# Designing a minibinder against a phosphoglycerate mutase

The surface covered by this binder consisted mostly of loops, with a few helical segments, and mixed charged, polar and aromatic side chains. It belonged to the 2,3-bisphosphoglycerate-dependent phosphoglycerate mutase of Microbacteriaceae.

Target sequence: MKTLVLVRHAKSAWADPTLADHDRPLNDRGRRDAPEMGRRLRERGTSPDTILSSTAVRARTTAEALATALAVDPAAVVLDERLYGSSPETILDIVAELDDGLSTALVVAHDPGLSDLAFRLSAEIEHMPTCAVAEFKFSARSWAELADADPVEIRFDTPR

Starting minibinder, 88 residues: QLPAAAKVDIDKENGEFADIEFGFELEKEVKDLIIADIDDNTIRVTLPADVKALENIEVYDDETGKPVKHDIKEEVKDGKLIIDIKIV

Computed backbone of the complex, before any changes:
């Protein structure tokens, strides 16, 4: 059983025009939403073995809040620059690299790739708002199988 | 290379831009990408001038994912590609 949790980073700030896009921080709403969505995941019993995150500040900050809420070891939070602006294919390729001994992985990334992947896996989720969480369970034994597998359970939650 | 596409998300409840995301793997020059609001309903994207104009700019409501009406203006100035996205 493999569980893939897709998270779109929380809402970001635009107040500082001197920052590169990669370095834009979360805004106040994003700082509230990320811990709350982590709390909901914990209440549902979601327990990531690892959290993969884009290197973008807004993604990393979301991942750190989720790790805290889910009691995930900070050492299990892995930054990957390929997740910054990544396609569905790139996200799945990164997931396929995971150790098959891991059962649950959470990925913090960006649109449109993240929403496109959620649609590809579900045929129903057309849009992931900021800080939305899509959980997909597969009967697969290998992460490499997810690219061609159908999930056996799908859950979708948003901060609104 | 093919021009990039962008998705701009709007939080209509707060009158804020939720995010802008690019539908391409970002090039080595991501440090030069700047995105900022310039007034109540306009966001400015600044790119190096050797980046081709964005092919598809789609503006969406962050909560619903539904399209939002907008005007786009592009200008090359001082070695920069400047794209203003105005919500109408």
């Amino acid at each position: 059983m493999k569980t893939l949790v897709l998270v779109r980073h929380a809402k970001s700030a635009w107040a500082d025009p001197t920052l590169a896009d990669h370095d834009r921080p979360l805004n106040d709403r994003g700082r509230r939403d990320a811990p709350e969505m982590g709390r909901r995941l914990r209440e549902r019993g979601t327990s990531p073995d690892t959290i993969l995150s884009s290197t973008a500040v807004r993604a990393r900050t979301t991942a750190e809040a989720l790790a805290t809420a889910l009691a995930v070891d900070p050492a299990a939070v892995v930054l990957d620059e390929r997740l910054y602006g990544s396609s569905p294919e790139t996200i799945l390729d990164i997931v396929a690299e995971l150790d098959d001994g891991l059962s649950t992985a959470l990925v913090v990334a960006h649109d449109p790739g993240l929403s496109d992947l959620a649609f590809r896996l579900s045929a129903e989720i057309e849009h992931m708002p900021t800080c939305a969480v899509a959980e997909f369970k597969f009967s697969a034994r290998s992460w490499a199988e997810l690219a061609d597998a159908d999930p056996v359970e799908i859950r979708f939650d948003t901060p609104r | 290379q093919l021009p990039a596409a962008a998705k701009v998300d709007i939080d209509k409840e707060n009158g804020e831009f939720a995010d802008i995301e690019f539908g391409f793997e970002l090039e080595k020059e991501v440090k030069d990408l700047i995105i900022a609001d310039i007034d109540d309903n306009t966001i400015r994207v600044t790119l190096p001038a050797d980046v081709k104009a964005l092919e598809n700019i789609e503006v969406y409501d962050d909560e619903t994912g539904k399209p939002v009406k907008h005007d786009i203006k592009e200008e090359v100035k001082d070695g920069k590609l400047i794209i203003d996205i105005k919500i109408v």

Each round made substitutions in the incumbent, the best design so far, and was judged against it. All structures were computed, and changes in binding reflected a prediction of each variant's interface rather than a measurement.

## Round 1: F17E/L26A

With F17E in the second strand and L26A in a loop, the modelled interaction got weaker. Both removed hydrophobic bulk, but neither this variant nor the start could be placed reliably on the target, so contacts offered no explanation. The start remained the incumbent.

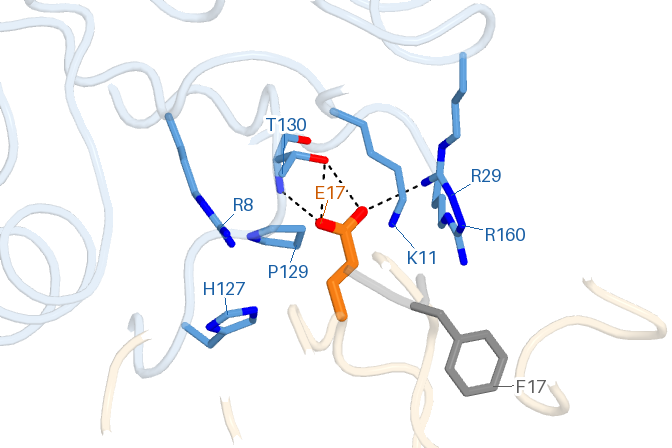
F17E in superimposed designs, with the old side chain gray, the new one orange, and target residues including R8, K11 and R160 blue. Only one of the repeated predictions is pictured each time, with dashes for its possible hydrogen bonds; some don't hold up in repeat predictions, and the text doesn't count them.

## Round 2: D19H/E21R

D19H/E21R was computed to be unfavorable and was dropped. It took two negative charges off the second strand and added a positive one. Without a dependable pose for either design, the loss could not be traced to particular contacts.

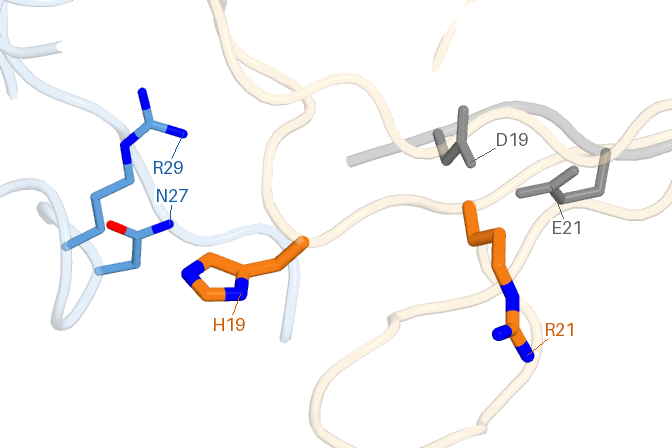
D19H/E21R in superimposed designs, with target N27 and R29.

## Round 3: D11E/I35V

D11E/I35V weakened the modelled interaction, and the start was kept. The substitutions were conservative, lengthening an acid in the first strand and shortening a branched loop residue. The binder's placement was still too uncertain to show why they mattered.

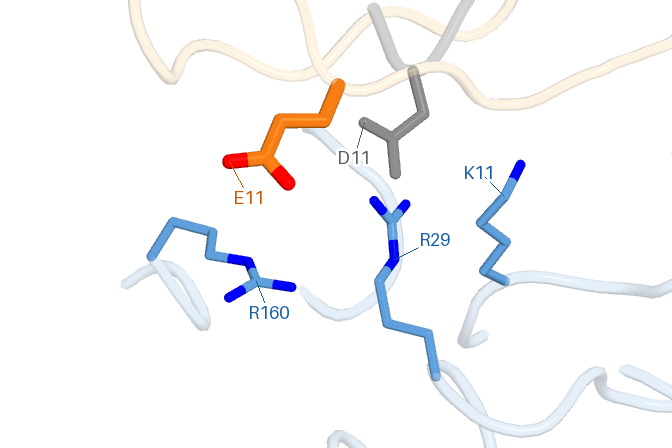
D11E with target K11, R29 and R160.

## Round 4: D37P/D62N

The loop substitutions D37P/D62N made the modelled interaction stronger, and this variant became the incumbent.

The binder now had a well-defined pose. Its P37 rested against target W14, while its N62 hydrogen-bonded to target R8 and T130, made a backbone hydrogen bond with H127 and packed against P129. A proline ring suits an aromatic face, and an amide can donate hydrogen bonds as well as accept them. Either substitution could have driven the gain.

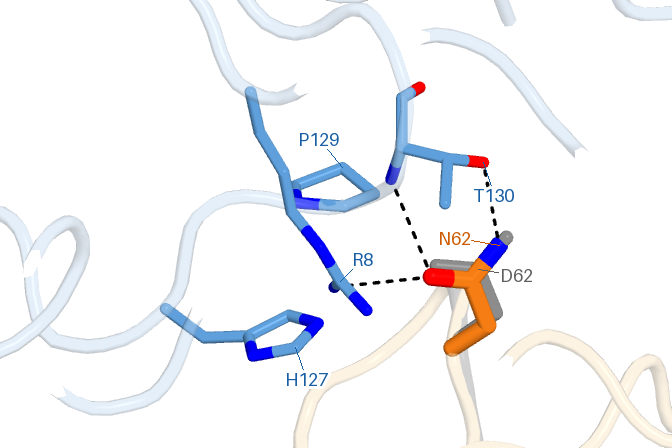
D62N with target R8, H127, P129 and T130.

## Round 5: E29D/E63D

After E29D/E63D, the modelled interaction was much weaker, so the incumbent stayed. Binder E29, in the helix, had lain near the like-charged target E81, and binder E63, in a loop, had only grazed target R29, P129 and R160. Shortening both acids left no reliable pose, a larger effect than those marginal contacts could explain.

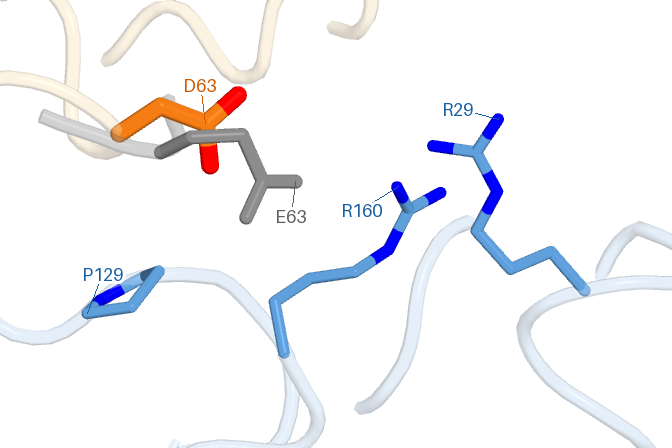
E63D in superimposed designs, with target R29, P129 and R160.

## Round 6: F17Y/D19P

F17Y/D19P was computed to be strongly unfavorable and was discarded. Binder F17 had packed against target W14, while binder D19 had hydrogen-bonded to target S12 and formed salt bridges with R24 and R58. The variant had no settled placement. Proline removed both a charge and a backbone NH, plausibly disturbing the strand, though the tyrosine may have contributed.

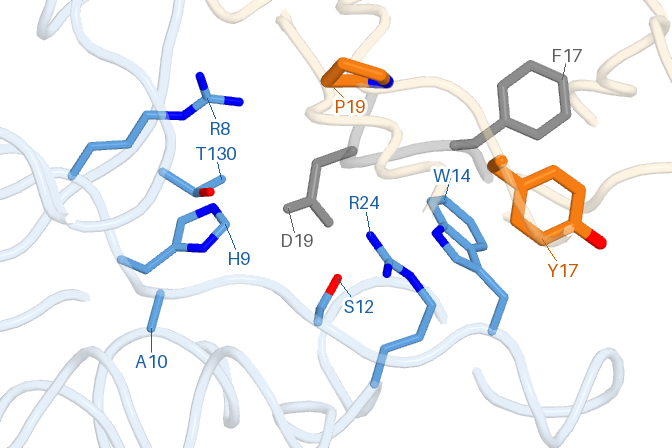
F17Y/D19P in superimposed designs, with target residues including S12, W14 and R24.

## Round 7: D9T/L54A

The modelled interaction grew stronger with D9T/L54A, and both substitutions were carried forward.

In the first strand, binder T9 hydrogen-bonded to target R8 where D9 had made a salt bridge. Loop position 54 had no consistent contact before or after. Elsewhere, binder I35 gained packing against target R24 and binder E63 paired with target K11, while binder D19 lost its links to target S12 and R24. This mixed exchange did not single out a cause.

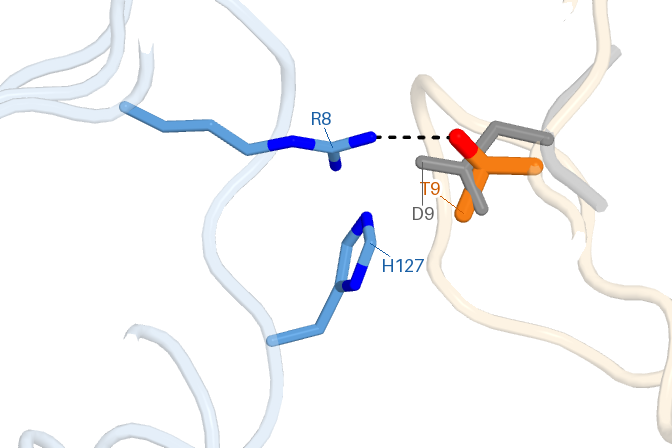
D9T with target R8 and H127.

## Round 8: A18Y/I35Y

A18Y/I35Y gave a weaker modelled interaction and was not kept. Binder Y18, like the alanine before it, only brushed target W14. Binder Y35 packed against that tryptophan and hydrogen-bonded to target R24. However, the pose moved and binder K7 lost its bonds to target D111 and H127, suggesting that the added bulk was accommodated at a cost elsewhere.

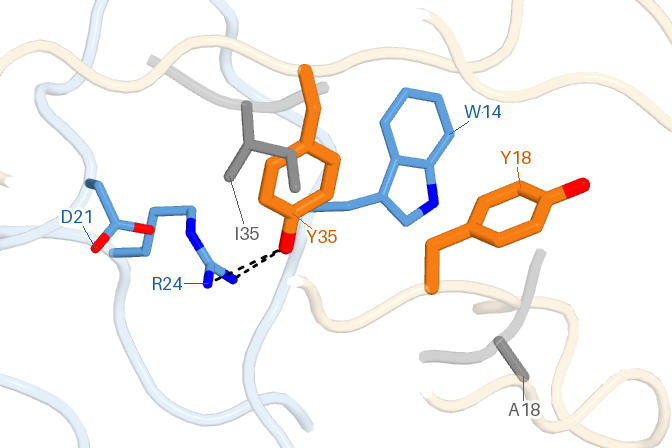
A18Y/I35Y with target W14, D21 and R24.

## Round 9: D11F/F17Y

D11F/F17Y weakened the modelled interaction sharply, leaving the incumbent in place. Binder D11 had formed a salt bridge with target K11, which phenylalanine could not reproduce, and binder F17 had lain against target W14. The variant could not be positioned with confidence, and either substitution might have been responsible.

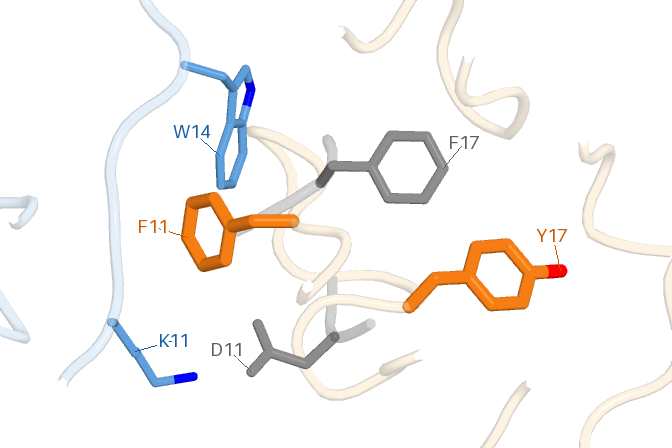
D11F/F17Y in superimposed designs, with target K11 and W14.

## Round 10: L33W/G65Q

The loop pair L33W/G65Q was computed to be highly unfavorable and was rejected. Binder W33 kept the leucine's backbone hydrogen bond and packing with target D21 and added contacts with Y84. Binder Q65 packed against target H127, which the glycine had hardly reached, while binder N62 lost its backbone hydrogen bond to that histidine. Crowding there was possible, but the contacts did not account for so large a drop.

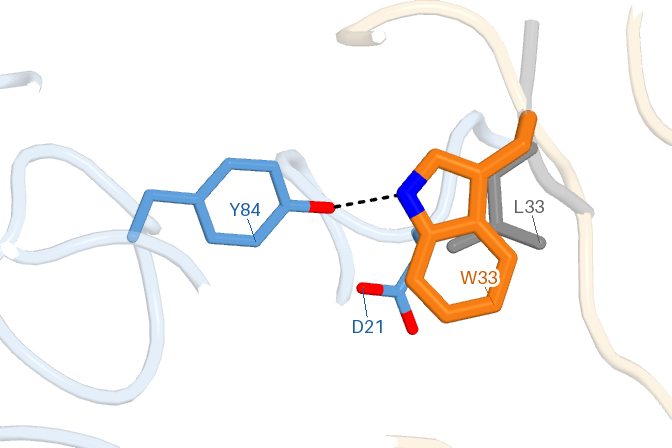
L33W with target D21 and Y84.

## Round 11: F17M/E21N

With F17M/E21N, the modelled interaction became far weaker, and the incumbent held. Binder E21 had formed salt bridges with target R24 and R58, hydrogen-bonded to S12 and packed against H9. No reliable pose remained. A neutral, shorter amide probably suited those arginines poorly, although the binder also lost the aromatic ring that had met target W14.

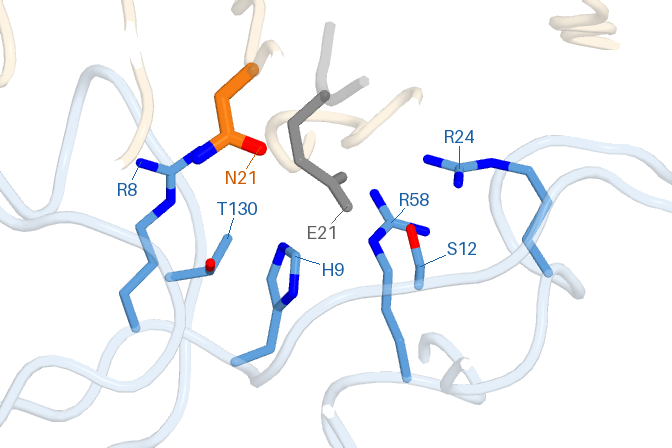
E21N in superimposed designs, with target residues including H9, S12, R24 and R58.

## Round 12: K7R/D19K

K7R/D19K was computed to be very unfavorable and was set aside. In the first strand, binder K7 had paired with target D111, packed against P112 and hydrogen-bonded to H127. Binder D19 had engaged target K11 and T130. The variant's placement was uncertain. Reversing a charge beside basic target residues likely caused repulsion, and arginine may also have fitted the lysine's site badly.

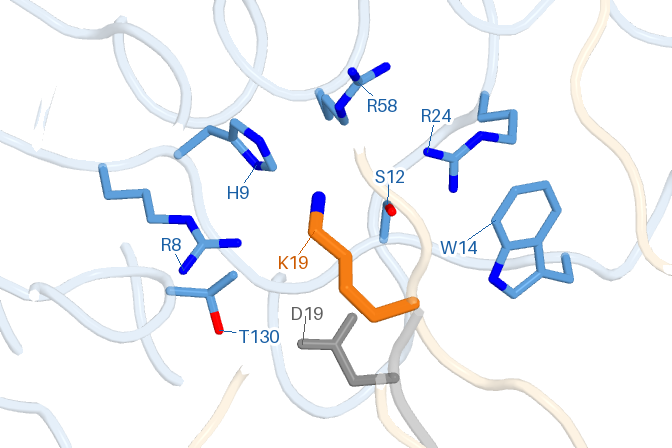
D19K with target residues including R8, R24, R58 and T130.

## Round 13: F17Y/I35M

F17Y/I35M left the modelled interaction weaker, and neither substitution was retained. Binder Y17 made no lasting contact, whereas F17 had packed against target W14. Binder M35 lay against target W14 and D21 instead of R24, and binder E21 lost its packing with target H9. The methionine's new contacts apparently did not make up for these losses.

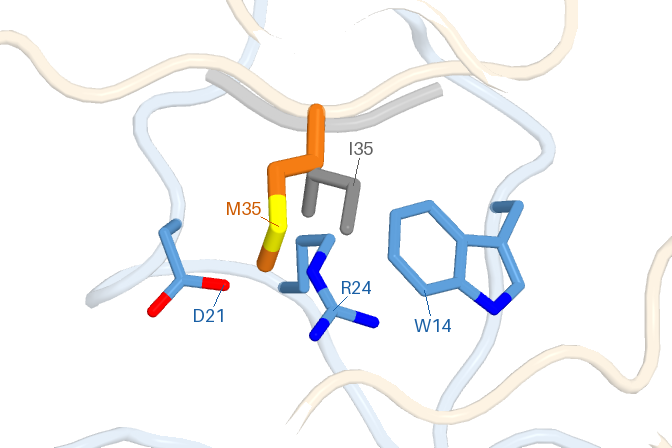
I35M with target W14, D21 and R24.

## Round 14: G23L/I35L

G23L/I35L probably weakened the modelled interaction, so the incumbent stayed. In place of a loop glycine with little contact, binder L23 packed against target S86, S87 and P112. Binder L35 met target D21 rather than R24. The binder's acids also changed partners, with D19 gaining target R24 and E21 trading it for target R8. These offsetting changes gave no clear explanation.

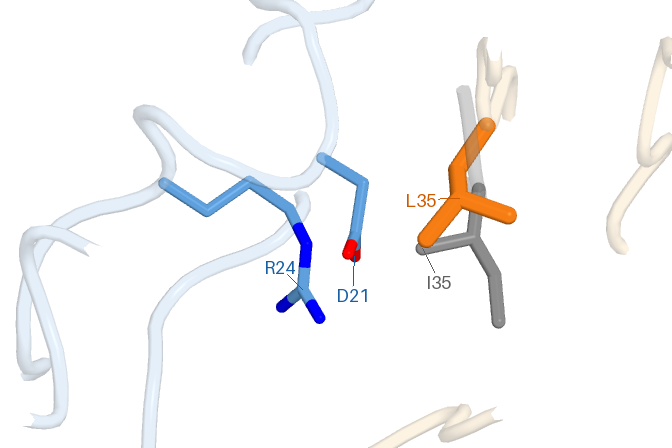
I35L with target D21 and R24.

## Round 15: F24E/Y60V

F24E/Y60V made the modelled interaction much stronger and became the incumbent.

Binder F24, in a loop, had only skimmed the target. The new E24 hydrogen-bonded to target S87 and T90, packed against S87 and made a backbone-to-backbone hydrogen bond with G85. A carboxylate suits such hydroxyl groups, which may explain the gain. In the fourth strand, binder V60 lightly touched target H127, where Y60 had made no regular contact.

The pose also shifted: binder A4 reached target P112, binder F17 regained a backbone hydrogen bond to target W14, and binder D19 again bonded to target S12. The two substitutions' shares in this could not be separated.

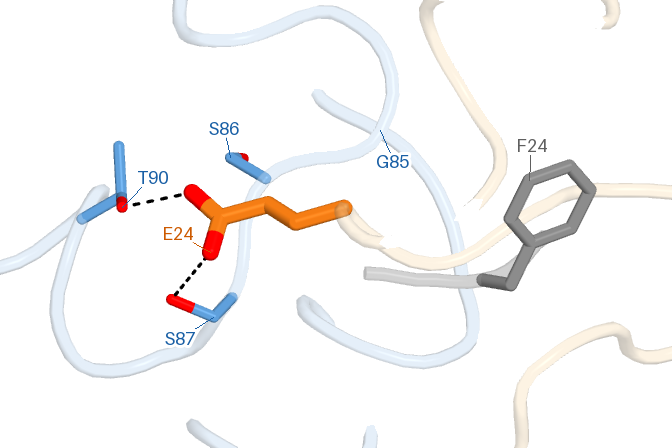
F24E in superimposed designs, with target G85, S86, S87 and T90.

## Round 16: D19I/E24F

The modelled interaction got far weaker with D19I/E24F, which was not adopted. Binder D19 had been salt-bridged to target R24 and R58, and binder E24 had held target G85, S87 and T90. Neither hydrophobic replacement kept a stable contact, and the binder shifted. New packing elsewhere, including binder A36 against target P17, seemingly could not replace the two polar attachments.

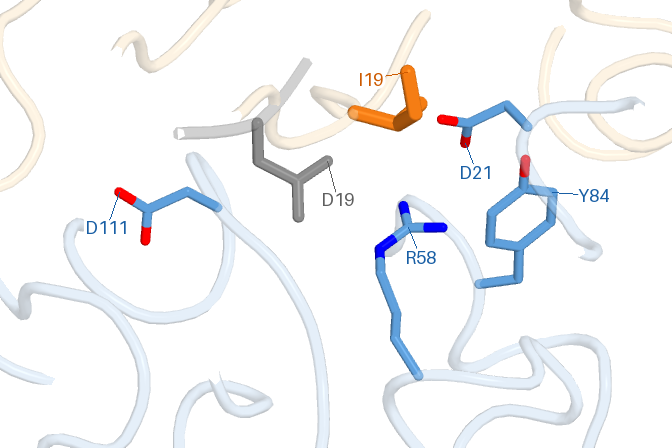
D19I in superimposed designs, with target D21, R58, Y84 and D111.

## Round 17: E27G/I43V

E27G/I43V was computed to be unfavorable and was dropped. Binder E27, in the helix, had packed against target Y84 and G85, and binder I43, in the third strand, against target W14. The smaller replacements scarcely reached those aromatic rings. Lost packing was a likely cause, and glycine may also have loosened the helix.

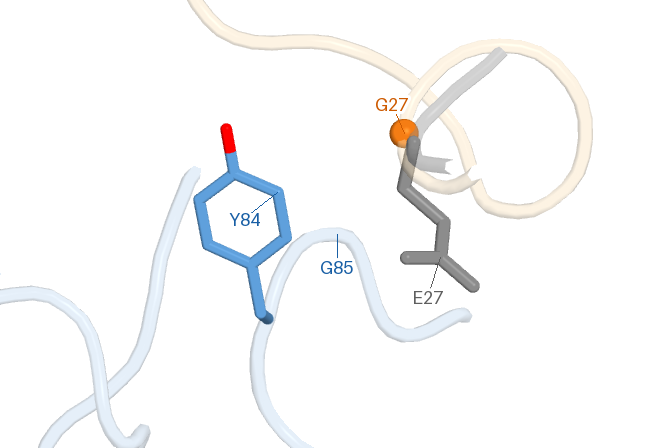
E27G with target Y84 and G85.

## The overall best design

The round 15 variant ranked highest. It carried D9T/F24E/D37P/L54A/Y60V/D62N, and its confidently placed interface had a much stronger modelled interaction than the start.

Final sequence: QLPAAAKVTIDKENGEFADIEFGEELEKEVKDLIIAPIDDNTIRVTLPADVKAAENIEVVDNETGKPVKHDIKEEVKDGKLIIDIKIV

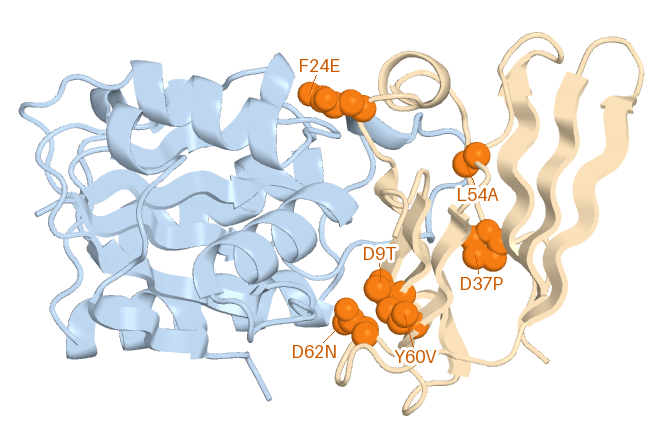
The final complex, with the target pale blue, the binder pale orange and side chains that differ from the start as orange spheres.

## What this target wants from a binder

Because substitutions came in pairs, preferences at single positions remained inferences. The predictions favored acids facing the target's basic residues: binder D19 at target R24 and R58, binder E21 at target R8, and binder D11 and E13 at target K11 and R160, respectively. Binder K7 supplied the opposite charge for target D111.

They also favored well-matched hydrogen bonding: glutamate at binder position 24 for target S87 and T90, and neutral T9 and N62 on the binder near target R8. Nonpolar binder residues F17, P37 and I43 gathered around target W14, while the long side chains of binder E27 and K31 suited packing against target Y84.

The predictions argued against removing the acids at binder positions 11, 19, 21 and 24, replacing F17, or trimming residues 27 and 43 or 29 and 63 together. Added bulk at binder positions 33, 35 and 65 brought new local contacts in variants with weaker predicted binding, so extra packing was best judged together with its effect on the rest of the interface.